# Designing a minibinder against a DUF910 protein

The target is a DUF910 domain-containing protein from Geomicrobium.

Target sequence: MEDFKNVYDIRQFLMKYNSVIYTRDPITDLYLMEEELRALYDVKLIDPKRYMHGKLLLGREAERLQAEHNKKTNDMEEL

Starting binder sequence: GPSAREEIIAFFKSPGPYHVPYNEALAELRRILRSGSSSPADRRRERTLKRMLRTYRSDRRIYLESLRQ

Co-folded model of the target and the binder:
Amino acid sequence: MEDFKNVYDIRQFLMKYNSVIYTRDPITDLYLMEEELRALYDVKLIDPKRYMHGKLLLGREAERLQAEHNKKTNDMEEL
Amino acid sequence: GPSAREEIIAFFKSPGPYHVPYNEALAELRRILRSGSSSPADRRRERTLKRMLRTYRSDRRIYLESLRQ
């Protein structure tokens, strides 16, 4: 099976199991996607390597979005 | 029983946004936990949301296990 390249690939993979995840909070979406990926892993519908890679991708995207959010809300002046 | 299992499987087989209430319940639970609120209404809501999420996860596992056969 092909490794996940990005969050879109993970979302498409989850749709094959009728898991359609979107809320008004994109960071919450990433946590929900990781929960669904874990559910597939627990019942052995995704191999451990692919699960680990997906989990890392979702974690990196969550960190990126959190940093973007913090930058928008940071009131510190830059010189 | 078998008919309950079959109903669960049929529910998840249909395309649709059946997971939207689950996703929104989880988002609401996370908001309550992050707020640090200890109000009786929020504590009751937290318990209800945890029960709903647990039920969904259990039913979802039944469906996913059926796909391995």

Every structure and binding outcome here is a computed prediction, and none has been measured.

## 1. Position 19

What happens with H to Q at position 19, in a binder loop? Predicted binding is about the same, and the starting design remains the current lead. H19 only grazes the target's N18, S19 and V20, so it may have little to lose. The variant cannot be placed reliably on the target, leaving the glutamine's contacts unknown.

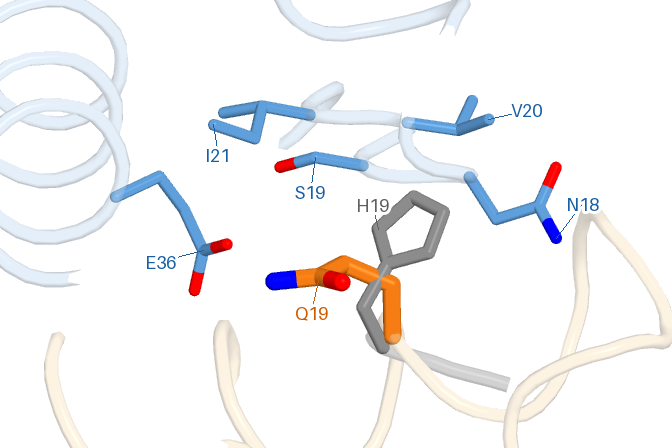
H to Q at position 19, with the old side chain gray, the new one orange and target residues, including N18, S19 and V20, blue. Each close-up shows one of several predicted models, with close polar atoms joined by dashes; the description keeps to bonds found in a majority of the models.

## 2. Positions 30 and 68

How do two aromatic mutations fare, R to W at position 30 and R to F at position 68? The variant is a poorer predicted binder and is dropped. In the current lead, R30 in helix 2 rests against target Y31, while R68 in helix 3 hydrogen-bonds to the backbone of target V43 and lies against V43, K44 and L45. The variant has no dependable pose. Lost charge, a lost hydrogen bond or added bulk could each be responsible.

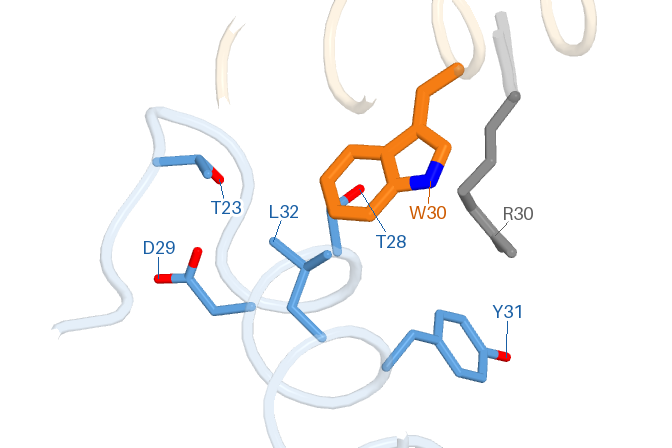
R to W at position 30, laid onto the earlier pose, near target T28, Y31 and L32.

## 3. Position 65

What does E to I at position 65, in helix 3, do? It leaves the score essentially level and is not kept. Both side chains lean on target V43. Isoleucine is chemically the more natural partner for valine, but it reaches no additional target residue.

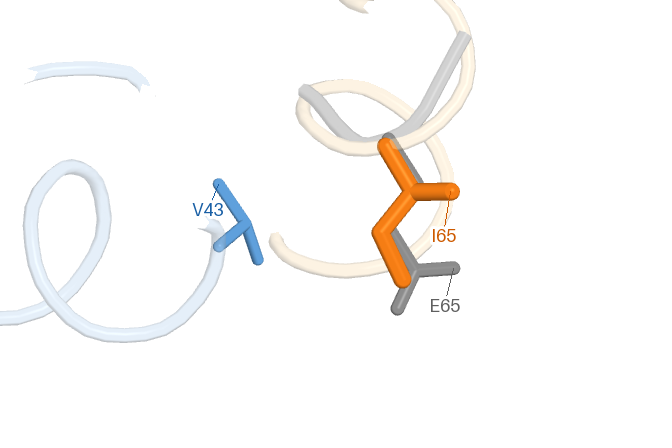
E to I at position 65, beside target V43.

## 4. Position 18

How does the loop respond to Y to Q at position 18? The variant is a comparable predicted binder, so the current lead stands. Y18 lies against target N18, whereas the glutamine finds no lasting contact. Binder N23 gains a hydrogen bond to the backbone of target V20, which may offset the loss.

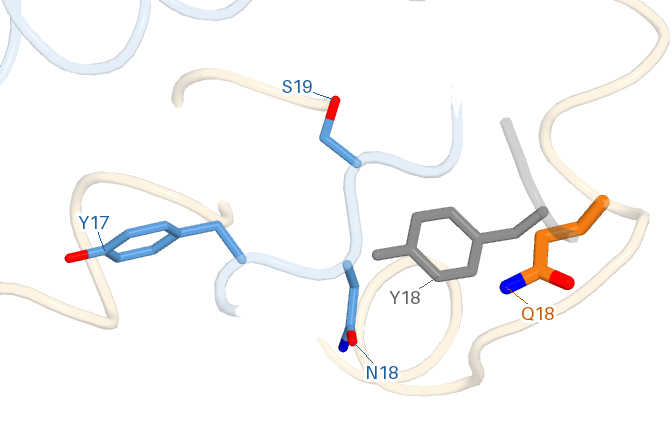
Y to Q at position 18, with target Y17, N18 and S19.

## 5. Position 60

What follows from R to V at position 60, in helix 3? The mutation is predicted to diminish binding and is discarded. R60 hydrogen-bonds to the backbone of target Y17 and forms a salt bridge with target E36. The variant's placement is uncertain, but a short, nonpolar valine side chain can supply neither interaction, a likely reason for the decline.

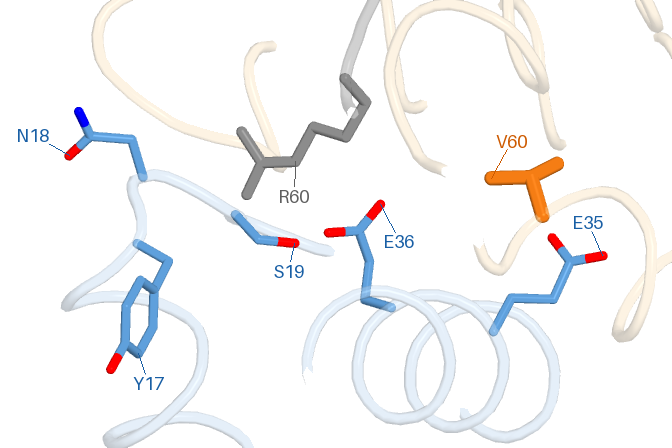
R to V at position 60, overlaid on the earlier pose, with target residues including Y17 and E36.

## 6. Position 61

And one residue along, R to V at position 61? This variant is inferior by the score and is set aside. R61 only brushes target D42 and V43, and the variant has no trustworthy pose, so contacts do not explain the result. Valine's low preference for helices is one possible factor.

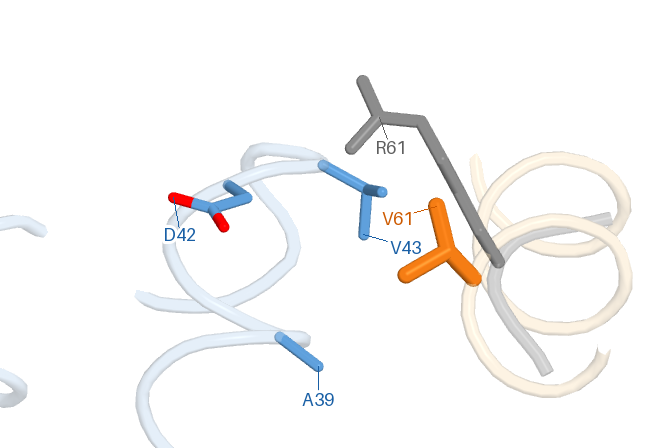
R to V at position 61, near target A39, D42 and V43.

## 7. Positions 22 and 27

What comes of pairing Y to R at position 22 with A to L at position 27, both in helix 2? The variant is a better predicted binder and becomes the current lead. Y22's hydrogen bond to target E35 gives way to R22 lying against target L32. Where A27 hardly reaches target T28, the longer leucine meets both T23 and T28.

Nearby, binder R30 leaves target Y31 for a salt bridge with D25 and a hydrogen bond to T28, and binder R57 settles against target E35. Helix 2 seems to fit more fully, though neither mutation can be credited alone.

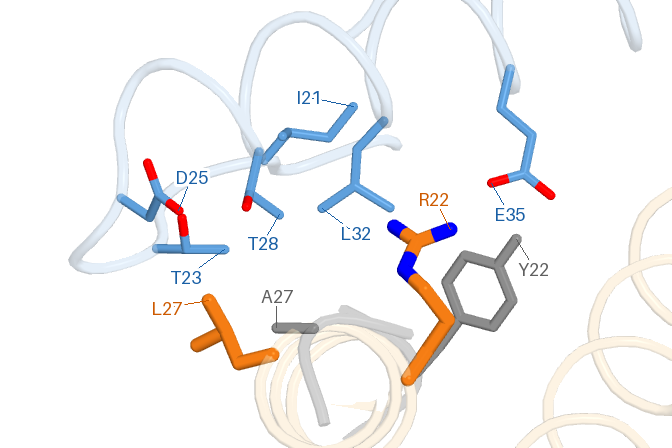
Y to R at position 22 and A to L at position 27, with target T23, T28, L32 and E35.

## 8. Position 64

How does S compare with L in helix 3, in the mutation L to S at position 64? It is predicted to diminish binding sharply, so leucine stays. L64 nestles against target A39, L40 and L45, a hydrophobic patch. No reliable pose emerges for the variant, but small, polar serine probably leaves that patch poorly covered.

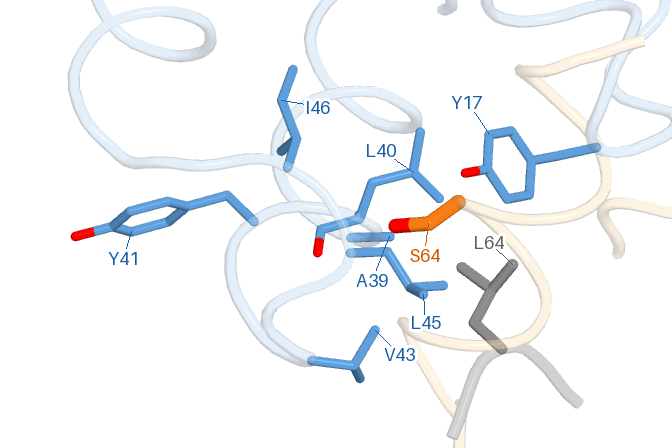
L to S at position 64, laid onto the earlier pose, facing target A39, L40 and L45.

## 9. Position 26

What is the effect of L to F at position 26, in helix 2? The variant is superior by the score and takes over as the current lead. Leucine contacts target T28 and L32, and phenylalanine keeps both while adding Y31. Binder R30 also regains target Y31, and binder N23 gains a hydrogen bond to the backbone of target V20. This time a single mutation earns the credit, plausibly because its broad ring covers more of the target helix.

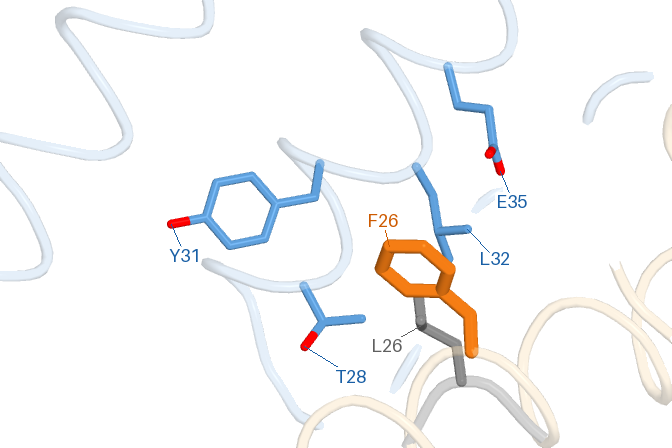
L to F at position 26, with target T28, Y31, L32 and E35.

## 10. Position 57

Does R to N at position 57, in helix 3, alter the prediction? Modelled binding hardly moves, and arginine is retained. R57 forms a salt bridge with target E35, which the shorter, neutral asparagine scarcely reaches. Meanwhile, binder H19 gains packing against target N18 and a hydrogen bond to its backbone. Either the salt bridge matters little or the loop makes up for it.

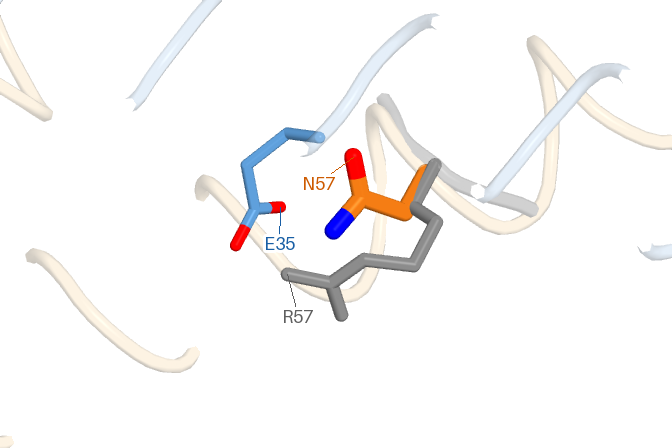
R to N at position 57, beside target E35.

## 11. Positions 60 and 61

What if R to V at position 60 comes with R to M at position 61? The result is a far poorer predicted binder, and neither mutation is kept. In the current lead, R60 bonds to target E36 and the Y17 backbone, and R61 rests on target V43. The variant cannot be positioned with confidence. Valine at 60 is already unfavorable alone in variant 5, but methionine's share is unknown.

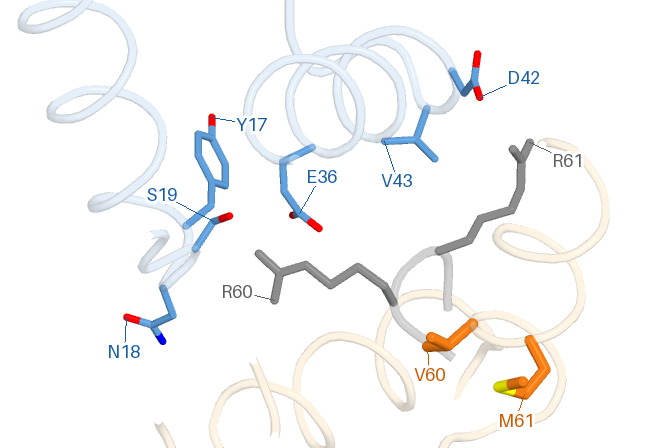
R to V at position 60 and R to M at position 61, overlaid on the earlier pose, near target Y17, E36 and V43.

## 12. Positions 23 and 68

How do N to V at position 23 and R to E at position 68 work out? Together they are predicted to diminish binding greatly and are rejected. N23, in helix 2, hydrogen-bonds to the backbone of target V20 and touches T23 and L32. Binder R68 bonds to the backbone of target V43 and lies along K44 and L45. The new contacts are uncertain, but neither replacement side chain normally donates a hydrogen bond, and glutamate may also suit this acidic target poorly.

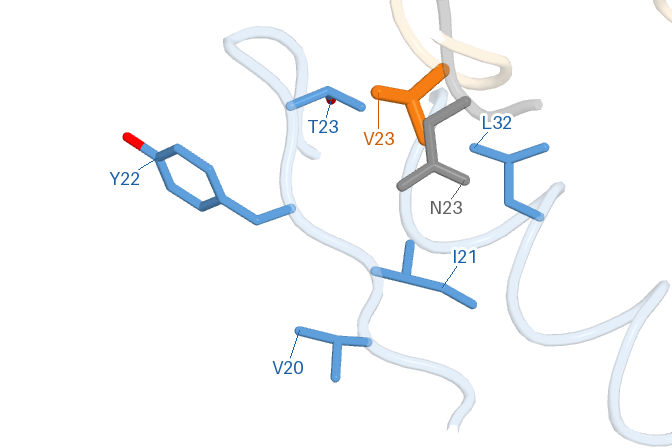
N to V at position 23, with target V20, T23 and L32.

## 13. Positions 26 and 65

What about two amides, F to N at position 26 and E to Q at position 65? The variant is inferior by the score, so the current lead holds. N26 keeps target L32 but loses T28 and Y31, and binder N23 loses its contact with target L32. Q65 meets target V43 just as glutamate does. The lost packing points toward position 26, although the pair does not isolate it.

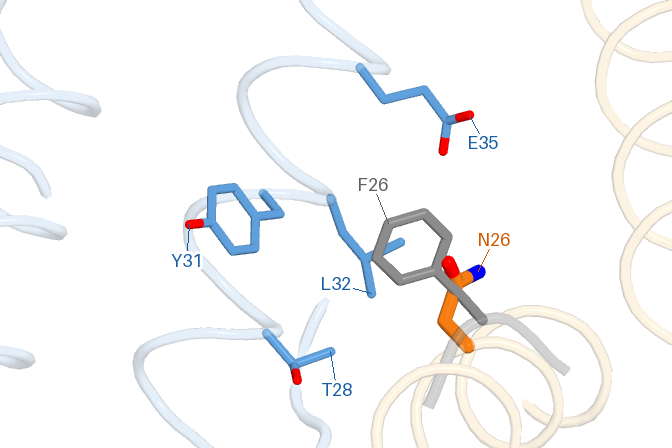
F to N at position 26, near target T28, Y31 and L32.

## 14. Positions 26, 60 and 61

Where do F to I at position 26, R to T at position 60 and R to K at position 61 lead? They give a much poorer predicted binder, which is dropped. The mutations remove the ring that covers target T28, Y31 and L32, the arginine that bonds to target Y17 and E36, and the arginine against target V43. Only position 61 keeps similar chemistry. With no credible pose and three changes at once, the loss cannot be apportioned.

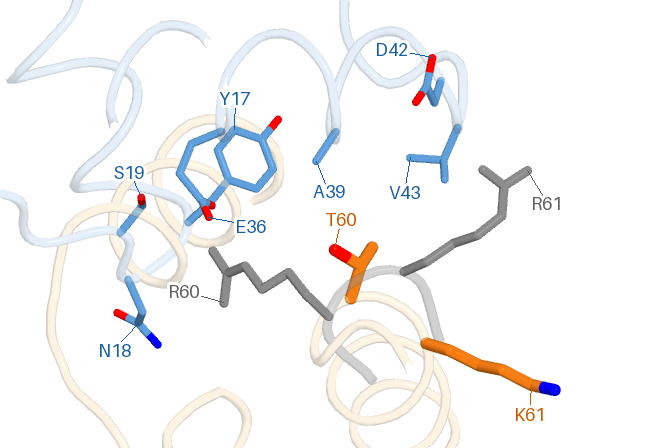
R to T at position 60 and R to K at position 61, laid onto the earlier pose, with target Y17, E36 and V43.

## 15. Positions 23 and 67

What happens when N to V at position 23 joins L to F at position 67? The variant is far inferior by the score and goes no further. Valine cannot reproduce an asparagine side chain's hydrogen bonding, so the link to target V20 is at risk. In helix 3, L67 fits against target Y17 and L45, where a ring might crowd, though the variant's pose is unresolved. Both variants carrying V23 fare badly, which casts suspicion on it without testing it alone.

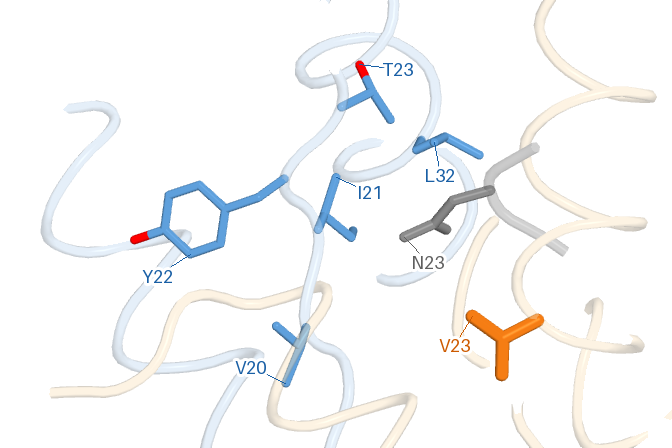
N to V at position 23, overlaid on the earlier pose, beside target V20, T23 and L32.

## 16. Positions 27, 30 and 67

How does the binder take L to V at position 27, R to E at position 30 and L to Y at position 67? The trio is predicted to diminish binding severely and is discarded. In the current lead, L27 touches target R24 and T28, R30 pairs with target D25 while lying against I27 and Y31, and L67 meets target Y17 and L45. The variant has no reliable placement. Repulsion between binder E30 and target D25 is plausible, as is poorer packing where either leucine is replaced.

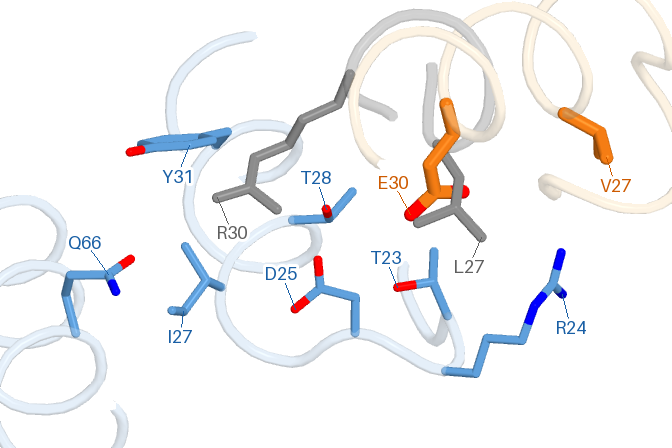
R to E at position 30 and L to V at position 27, laid onto the earlier pose, near target R24, D25, T28 and Y31.

## 17. Positions 19, 24 and 44

What results from H to N at position 19, E to D at position 24 and R to A at position 44? The score is much the same, and the current lead is unchanged. N19 replaces histidine's packing against target V20 with a hydrogen bond to its backbone. In helix 2, the shorter D24 loses a salt bridge to target R24, while position 44 in helix 3 has no stable contact either way.

Elsewhere, the backbone of binder K13 gains a hydrogen bond to target N18, and binder N23 loses its bond to target V20. Gains and losses may cancel.

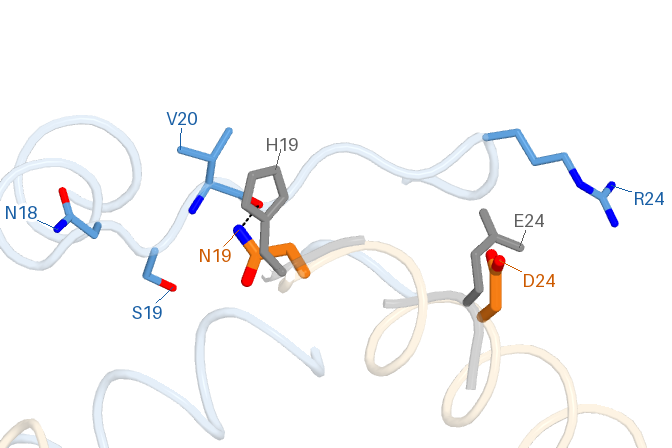
H to N at position 19 and E to D at position 24, with target N18, V20 and R24.

## 18. Positions 19, 55 and 65

And if H to N at position 19 comes with T to Q at position 55 and E to L at position 65? This set is predicted to boost binding, making it the current lead. N19 again trades packing against target V20 for a hydrogen bond to its backbone. Position 55, in helix 3, has no lasting target contact before or after, and L65 takes glutamate's place against target V43.

Leucine is nonpolar and favors helices more than isoleucine does, which could distinguish it from variant 3. Still, the contacts do not single out a cause.

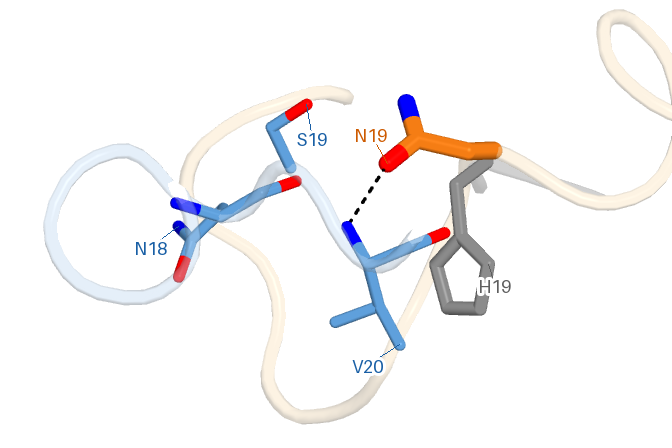
H to N at position 19, beside target N18, S19 and V20.

## 19. Positions 15 and 16

What does a swap within the loop do, P to G at position 15 with G to P at position 16? The variant is a better predicted binder and becomes the current lead. Neither old residue holds a steady contact. Now the G15 backbone hydrogen-bonds to target N18, which P16 just skims. Binder P17 gains packing against target N18 and a backbone-to-backbone hydrogen bond with target V20, and binder Y18 also settles onto V20.

In exchange, binder N19 loses its bond to target V20, and binder N23 loses target L32. Moving flexible glycine and rigid proline probably reshapes the loop to follow the target's backbone.

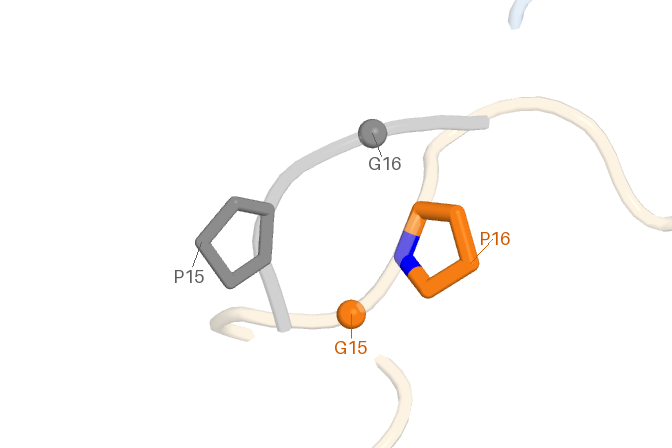
P to G at position 15 and G to P at position 16, with the old binder laid onto the new pose.

## The resulting design and its lessons

Variant 19 is the best overall, carrying the mutations of variants 7, 9, 18 and 19. It is a far better predicted binder than the starting design, and its interface is modelled with confidence.

Final sequence: GPSAREEIIAFFKSGPPYNVPRNEAFLELRRILRSGSSSPADRRRERTLKRMLRQYRSDRRIYLLSLRQ

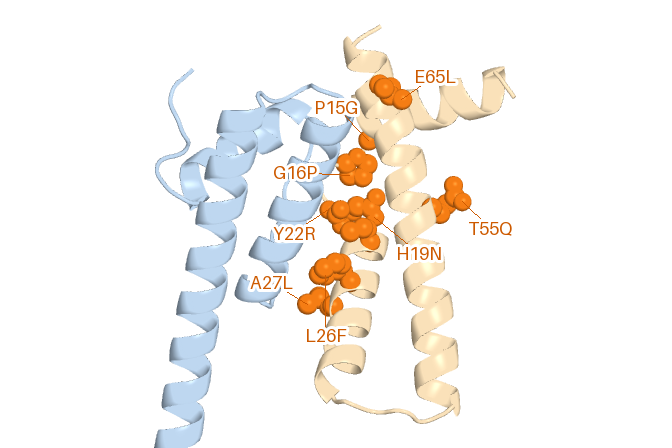
The whole final complex, with the target pale blue, the binder pale orange and side chains that differ from the start as orange spheres.

On helix 3, the predictions favor nonpolar side chains flanked by arginines. Binder L64 covers target Y17, A39, L40 and L45, with L67 sharing that patch and R61 and L65 against target V43. Binder R60 links target E36 to the Y17 backbone, and binder R68 bonds to the backbone of target V43. Single mutations support keeping L64, R60 and R61, whereas R57 and its salt bridge to target E35 appear replaceable.

On helix 2, they favor an aromatic ring at position 26 over target T28, Y31 and L32. With less direct evidence, they also favor leucine at 27 against target T28, asparagine at 23 beside target T23, and arginines at 22 and 30 to pair with target E36 and D25, respectively. In the loop, they favor G15 followed by prolines, which presents the binder's backbone to target N18 and V20.

The predictions argue against a small polar residue at 64 and valine at 60 or 61. From combined mutations only, they also caution against shrinking F26, valine at 23, aromatic rings at 67, and acidic or aromatic replacements for R30 and R68.